# A minibinder against 8-oxo-dGTP diphosphatase

A phenylalanine sits among leucines on the strands of 8-oxo-dGTP diphosphatase from Pseudomonadota. This oily patch, edged by charged loops, faces helices 3 and 4 of a 71-residue minibinder. All structures and shifts in binding here come from computation, not measurement.

Target sequence: MSKSKQSPVHVAVGVILDLDRRVLVSKRHIDSHQGGYWEFPGGKVEVGETVERALSREIKEELGLEILTAFPLQKITHEYHDKSVLLDVYLVASFTGEAMGLEGQAIKWQPLDSLAKSDFPAANAEIIKTLQLPEELTIMSDVSTLDK

Starting binder: MSPEEKARFFLENYGDDPDLIFRYLNPEALIALEKIMRRRMRKLKAEGNTEEYHKLRRQYGRIMLRRLRSR

This is the structural model for those sequences.
Amino acid sequence: MSKSKQSPVHVAVGVILDLDRRVLVSKRHIDSHQGGYWEFPGGKVEVGETVERALSREIKEELGLEILTAFPLQKITHEYHDKSVLLDVYLVASFTGEAMGLEGQAIKWQPLDSLAKSDFPAANAEIIKTLQLPEELTIMSDVSTLDK
Amino acid sequence: MSPEEKARFFLENYGDDPDLIFRYLNPEALIALEKIMRRRMRKLKAEGNTEEYHKLRRQYGRIMLRRLRSR
């Protein structure tokens, strides 16, 4: 019974960008599924809950941020040995508050061009691929020391 | 018009419509637009102009979304 007959676990995921082309990531607790990896913040969508509400609830609980506007970005289905997961990824366009690891987890603002897939669960690699933009977009957002 | 001038013109007149921005702005002008928008957002936040700051963040988010989805 290693693969379940059940529906995939539905997970809301937030891509939260600052004004310096950095994304907010948090470290998974060692005791959780794939603990010790970095991840994009979010959590399971509960019964009777919309994905948007789950995202807002989880981001506030984990980071202390209030989401004002978020847009659906990407859906990713991933199969693990013991379950399947649907990642419902949102681009968080605006929010209030200052991020803090309210559950004791480490957090950081990671430059997009420095994201390393090996630091993240396999399911998150597709998110990283999306965020590590084509060369022309990277030029727009990165090392624009020329702007000095 | 320079890329920066084009970017300002489109931001002022078409800032709500990412499809038009991507239709009319070449990559150099899009780079300028992003820089202009980020600079303005930093200024609005520093001034405490919260309403305009979040309005511009939403506009920037729509532009970013269009770019990220085009991959």

Each design alters the best design so far. Changed residues always belong to the binder, and the residues they contact belong to the target.

## The rim of the interface

Is it true that Ile31→Lys/Lys35→Leu/Tyr53→Trp would impair recognition of the target?

Prediction: True, severely. Originally, Ile31 packs against target Met140, Tyr53 grazes target Leu19, and Lys35 has no lasting partner. The variant cannot be placed reliably on the target, so no new contacts explain the loss.

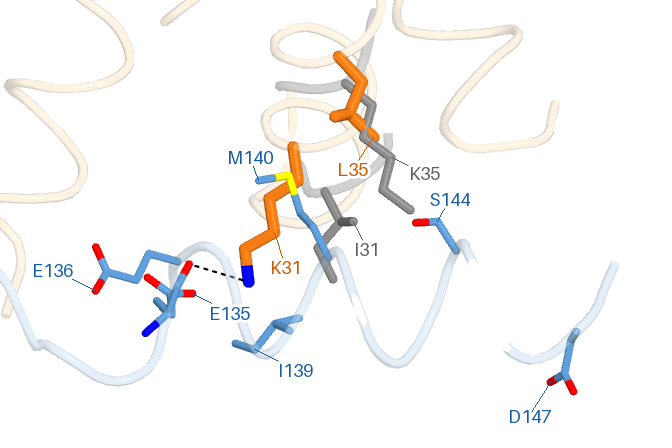
Ile31→Lys and Lys35→Leu near target Glu135 and Met140, with old side chains gray, new ones orange and target residues blue. Dashes in these pictures mark polar contacts in a single prediction; the text follows the consensus of the predictions, so the two can differ.

Does Arg8→Gln/Pro18→Val/Arg71→Gln strengthen, weaken or preserve binding?

Prediction: Strengthens, by this estimate. Positions 8 and 18 have no steady target contact in either form. Gln71 still rests on target Leu133 and Pro134, but lacks the arginine's packing and backbone hydrogen bond at target Thr130. The contacts do not explain the gain. This becomes the best design so far.

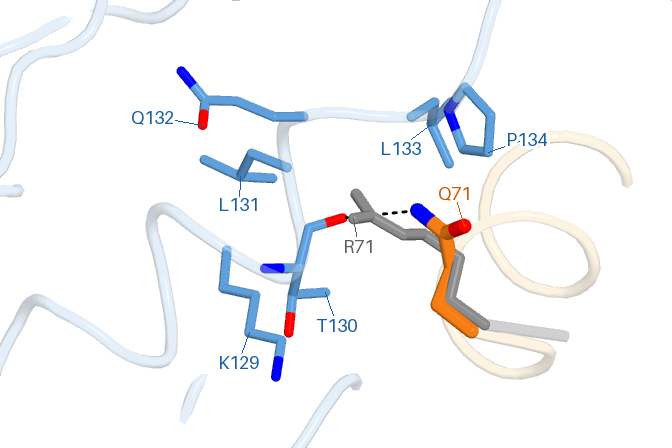
Arg71→Gln beside target Thr130, Leu133 and Pro134.

Does Pro27→Leu/Met64→Leu/Arg69→Gln damage binding?

Prediction: It doesn't; binding improves. Leu27 reaches target Pro134, where proline had no partner. Leu64 keeps methionine's contact with target Leu91 but not Leu133. Gln69 retains arginine's hydrogen bond to the backbone of target Pro72 and adds one to Leu73. The new nonpolar contact and the backbone bonding may both help. All three changes are carried forward, and in this design the binder's Gln71 also bonds to the backbone of target Thr130.

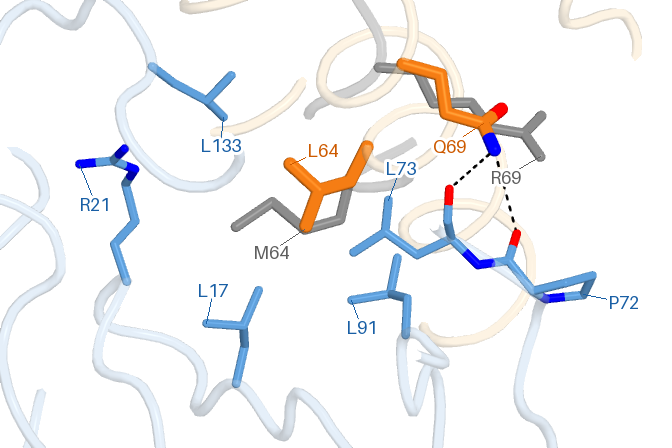
Met64→Leu and Arg69→Gln near target Pro72, Leu73 and Leu91.

## The arginines and the leucine patch

Is binding enhanced by Arg38→Lys/Arg57→Lys/Arg62→Tyr?

Prediction: No, greatly diminished. Arg38 packs against target Leu19 and Arg21 and forms a salt bridge with Glu135; lysine loses the bridge and most of the packing. Arg57 bonds to the backbones of target Leu17 and Ala93, whereas lysine reaches only the Ala93 backbone. Tyr62 lies on target Phe71 as arginine did. Charge alone seems insufficient, perhaps because lysine lacks arginine's broad, branched array of hydrogen-bond donors.

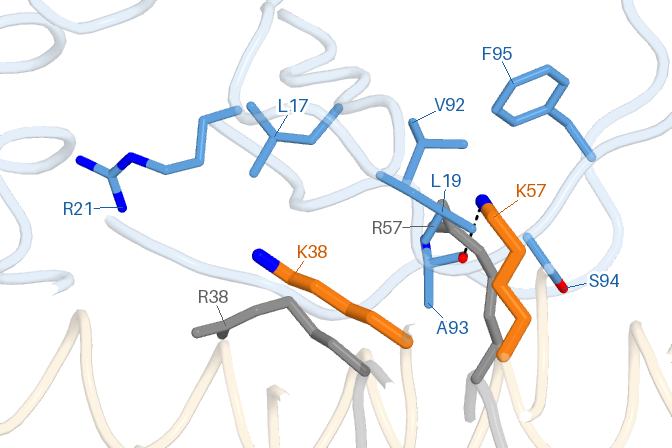
Arg57→Lys and Arg38→Lys near target Leu17, Leu19, Arg21 and Ala93.

Should Leu27→Lys/Ile31→Leu/Arg62→Tyr go into an affinity-maturation round?

Prediction: No; it seems to undermine binding. Positions 27 and 31 leave target Pro134 and Glu135, respectively, for Leu137, while Tyr62 keeps the contact with target Phe71. The binder's Arg67 loses its backbone bond to Pro134, and its Leu68 loses target Leu131, suggesting a looser hold around this loop.

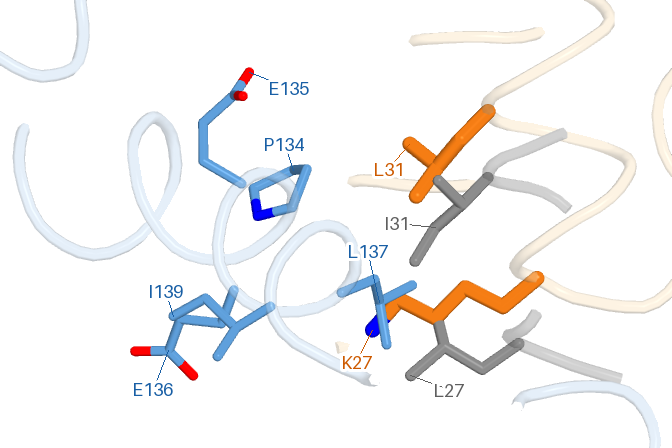
Leu27→Lys and Ile31→Leu beside target Pro134, Glu135 and Leu137.

Would Arg58→Glu/Leu68→Asn/Gln71→Ala impair recognition?

Prediction: Yes, it would. The binder's Leu68 nestles among target Leu73, Leu91, Thr130, Leu131 and Leu133. Polar asparagine only skims Leu73 and Thr130, probably a poor match for such oily surroundings. Ala71 cannot make the side-chain bond to Thr130, while Glu58 still leans on target Thr69.

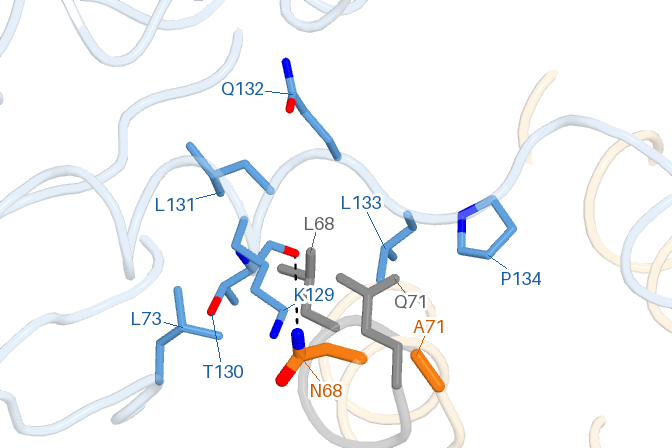
Leu68→Asn and Gln71→Ala near target Leu73, Thr130 and Leu133.

What is the best estimate for Arg57→Lys/Gly61→Ser/Leu68→Trp: stronger, weaker or preserved binding?

Prediction: Much weaker. Lys57 again lacks the bond to target Leu17. Ser61 packs on target Phe71 and Ala93, which glycine hardly reached, and bonds to the Ala93 backbone. Trp68 keeps leucine's partners, but the binder's Leu64 loses target Leu91. Crowding by the larger side chains may add to the cost of replacing Arg57.

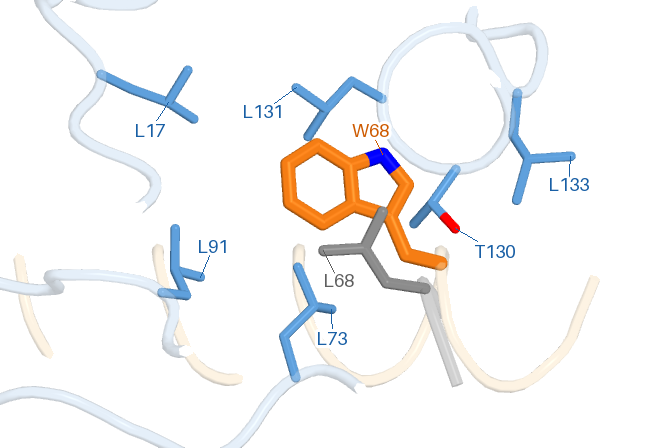
Leu68→Trp among target Leu73, Leu91, Thr130, Leu131 and Leu133.

## Along the target's strands

Is binding damaged by Ile31→Val/Arg39→Lys/Arg58→Asn?

Prediction: It isn't; binding is stable. Val31 preserves the packing against target Glu135, and position 39 has no steady partner either way. Asn58 stays against target Thr69 and adds hydrogen bonds to it and Ser94. These bring no net gain, perhaps because they merely replace bonds to water. The changes are not kept.

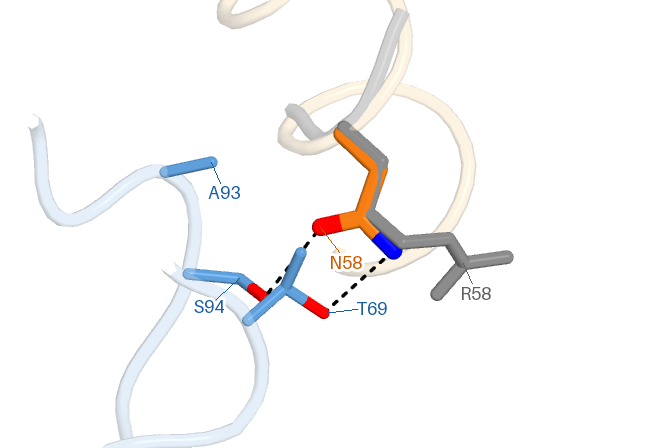
Arg58→Asn beside target Thr69, Ala93 and Ser94.

Does the Arg42→Lys/Tyr53→Ile/His54→Tyr variant enhance binding?

Prediction: No, binding is sharply diminished, and the binder docks differently. Arg42 packs on target Leu19, bonds to its backbone and forms a salt bridge with Asp20; lysine keeps none of this. Ile53 loses tyrosine's light touch on Leu19, and position 54 moves from target Leu68 to Pro72 and Lys75. The lost arginine may be an anchor, though the new pose obscures cause and effect.

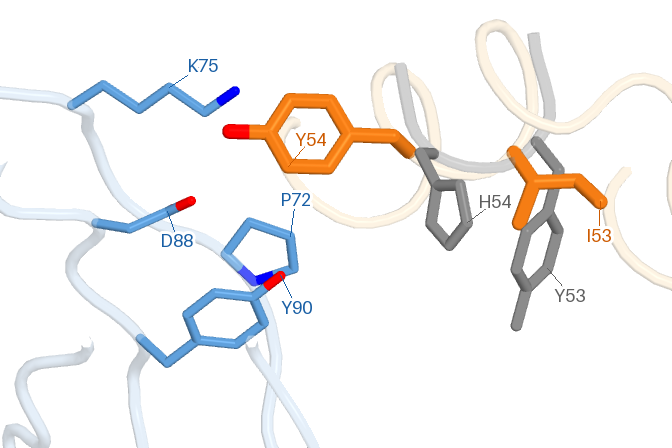
His54→Tyr and Tyr53→Ile near target Pro72 and Lys75, with the old binder laid onto the new pose.

Does Ile31→Val/Tyr53→Phe/Arg57→Met belong in affinity maturation?

Prediction: No; binding appears to suffer. Val31 and Phe53 reproduce the old contacts with target Glu135 and Leu19. Met57 still touches target Ser94, but loses Phe95 and cannot donate the bonds to the Leu17 and Ala93 backbones. Since Val31 was tolerated in the earlier design, position 57 is the likeliest cause.

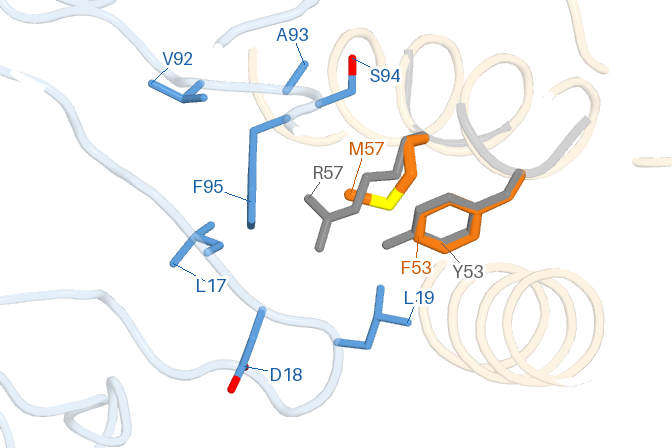
Arg57→Met and Tyr53→Phe near target Leu17, Leu19, Ala93 and Ser94.

## The end of helix 4

Lys35→Gly/Leu64→Phe/Gln71→Asn would impair recognition: true or not?

Prediction: True. Phe64 extends beyond target Leu91 to Leu17 and Leu112, but the binder's Leu65 and Leu68 lose target Leu91 and Leu73, respectively, and its Arg67 loses the Pro134 bond. The ring may displace its neighbours. The shorter Asn71 misses target Thr130. Position 35 remains without a partner, though glycine can destabilize a helix.

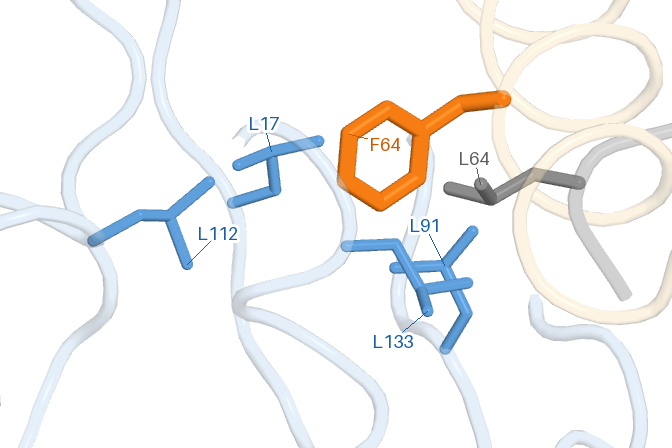
Leu64→Phe among target Leu17, Leu91 and Leu112.

Would Arg38→His/Leu64→Ile/Leu65→Phe strengthen, weaken or preserve binding?

Prediction: It weakens greatly, by this estimate. The changes replace Arg38's salt bridge to target Glu135, Leu64's packing on target Leu91, and Leu65's seat on target Phe71, Leu73 and Leu91. No dependable pose emerges, so their separate effects are unknown.

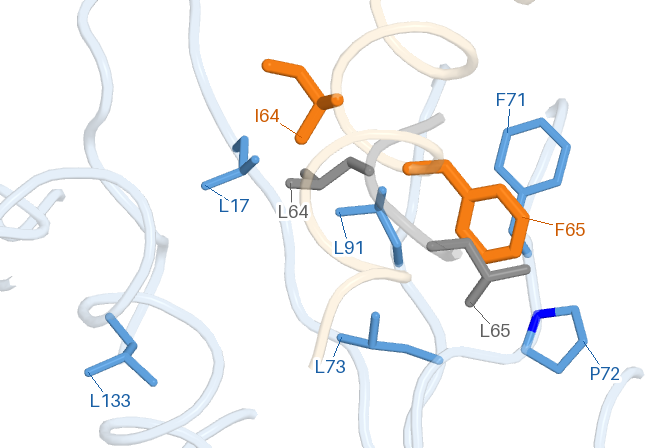
Leu65→Phe and Leu64→Ile near target Phe71, Leu73 and Leu91.

Does Leu65→Phe/Arg67→Met/Gln71→Met harm binding?

Prediction: It does; binding suffers badly, and the pose shifts. Phe65 retains target Phe71 but loses Leu73 and Leu91. Met67 and Met71 touch target Leu137 and Leu133, giving up the backbone bonds to Pro134 and Thr130. A new salt bridge from the binder's Glu34 to target Arg21 does not compensate. The ring may be too bulky to settle where leucine does.

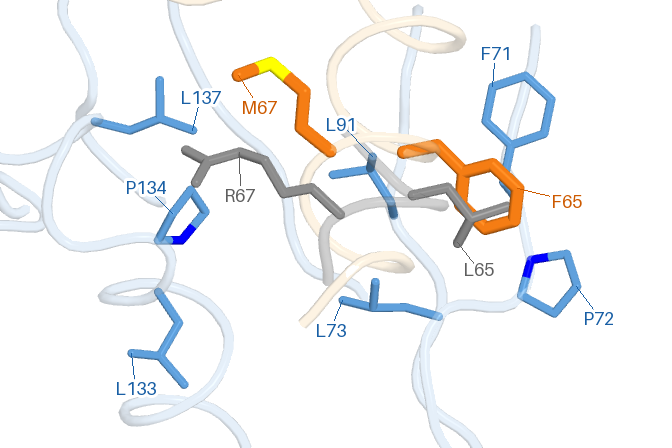
Leu65→Phe and Arg67→Met near target Phe71, Leu73, Pro134 and Leu137.

Is binding enhanced with Leu65→Phe/Arg67→Phe/Leu68→Tyr?

Prediction: No, heavily diminished. Phe65 again holds only target Phe71. Phe67 packs on target Pro134 and Leu137 without arginine's backbone bond, and Tyr68 gains Pro134 but leaves target Leu91 and Leu133. Phe65 recurs in large losses, which makes it suspect, although it is never tried alone.

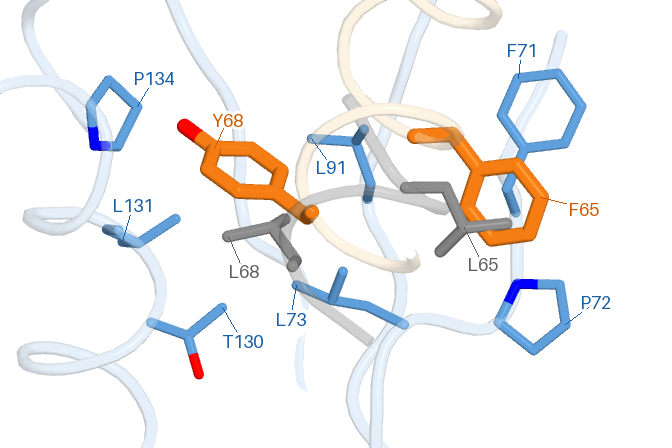
Leu68→Tyr and Leu65→Phe near target Phe71, Leu73, Leu91 and Leu131.

Should Leu27→Phe/Arg62→Phe/Gln71→His advance to affinity maturation?

Prediction: No; it seems to erode binding. Phe27 only brushes target Pro134, Phe62 preserves the contact with target Phe71, and His71 trades the Thr130 bond for packing on target Leu133. The pose shifts, and the binder's Arg67 leaves its Pro134 bond and approaches the like-charged target Arg21, which may contribute.

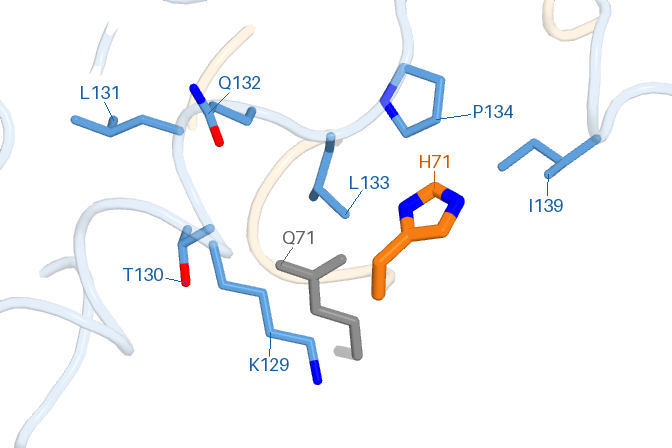
Gln71→His beside target Thr130, Leu133 and Pro134.

## Helix 3 and the target's loops

Is it true that Leu27→Ala/Arg42→Glu/Lys45→Ser would impair recognition?

Prediction: True, drastically. Glu42 gives up arginine's hold on target Leu19 and puts a negative charge beside target Asp20, probably turning attraction into repulsion. The small Ala27 no longer reaches target Pro134, and position 45 has no steady contact before or after.

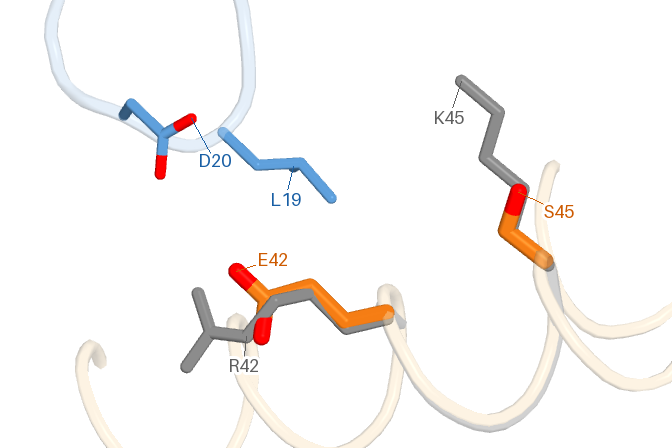
Arg42→Glu and Lys45→Ser near target Leu19 and Asp20, with the old binder laid onto the new pose.

Is binding strengthened, weakened or preserved by Lys45→Arg/Arg67→Lys/Leu68→Tyr?

Prediction: Preserved, by this estimate. Arg45 just reaches target Leu19. Lys67 loses the bond to target Pro134, and Tyr68 keeps target Leu73, Thr130 and Leu131 but not Leu91 or Leu133. The thinner contacts do not explain the steady outcome. It does suggest that Tyr68 is tolerable and Arg67's bond dispensable in this combination. The changes are not kept.

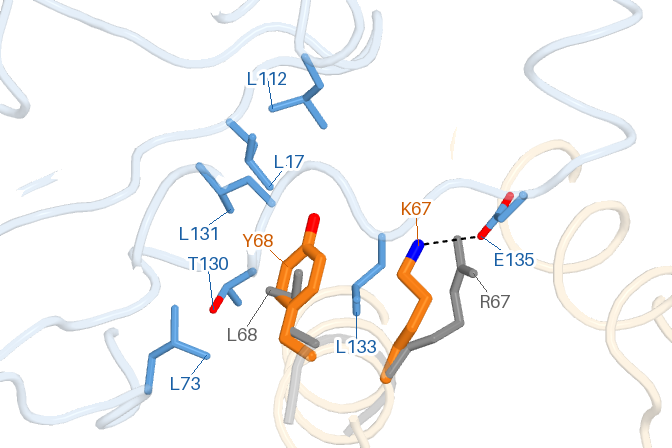
Leu68→Tyr and Arg67→Lys near target Leu73, Thr130, Leu131 and Leu133.

Does Leu27→Met/Ile31→Arg/Arg38→Asp damage binding?

Prediction: It does; binding suffers. Met27 moves from target Pro134 to Ile139. Arg31 replaces isoleucine's packing on target Glu135 with a salt bridge, while Asp38 loses its bridge to that residue and scarcely touches target Leu19. Relocating the bridge apparently fails to make up for the lost packing and the loss of Arg67's bond to Pro134.

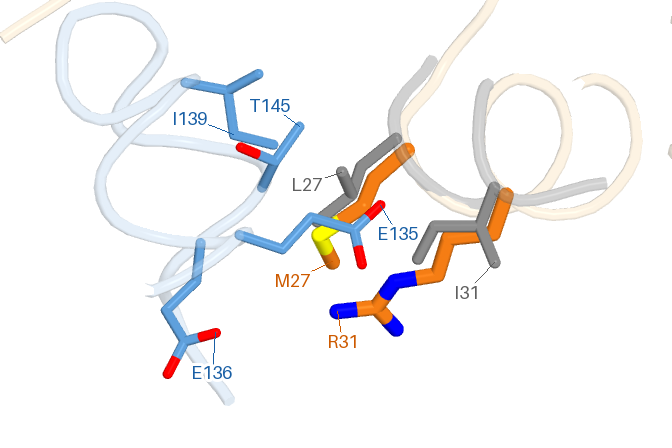
Ile31→Arg and Leu27→Met near target Glu135 and Ile139, with the old binder laid onto the new pose.

## What this target wants

The best design overall combines Arg8→Gln/Pro18→Val/Arg71→Gln with Pro27→Leu/Met64→Leu/Arg69→Gln. It is predicted to bind far better than the starting binder, with a confidently modelled interface.

Final binder: MSPEEKAQFFLENYGDDVDLIFRYLNLEALIALEKIMRRRMRKLKAEGNTEEYHKLRRQYGRILLRRLQSQ

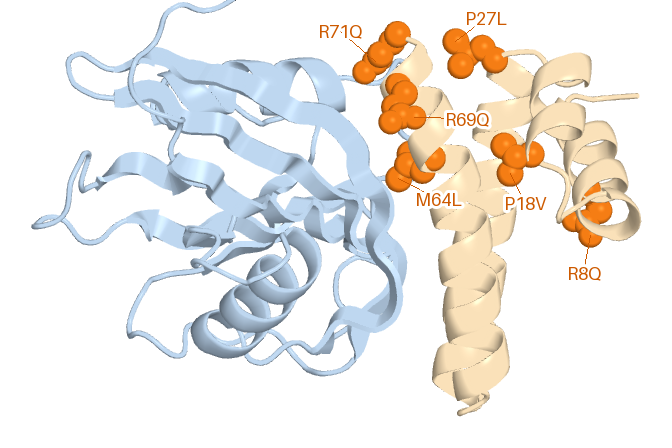
The final complex, with the target pale blue, the binder pale orange and side chains that differ from the start as orange spheres.

The predictions favor leucines at binder positions 64, 65 and 68, covering the patch around target Phe71, Leu73, Leu91, Leu131 and Leu133. Alongside them, they favor arginines: Arg57 for the backbones of target Leu17 and Ala93, Arg42 for target Leu19 and Asp20, and Arg38 for target Leu19 and Glu135. At the rim, they favor the binder's Leu27 against target Pro134, and its Gln69 and Gln71 as neutral partners for the target's backbone. Binder positions 31, 39, 45, 58 and 67 appear to accept some substitutions.

Because changes come in groups, individual effects remain inferences. The predictions argue against replacing Arg38, Arg42 or Arg57, even with lysine, and against an acid facing target Asp20. They also disfavor phenylalanine at binder positions 64 and 65, and asparagine or tryptophan at 68, where tyrosine is at best neutral. Close fit and well-placed hydrogen bonds appear to count for more than added bulk.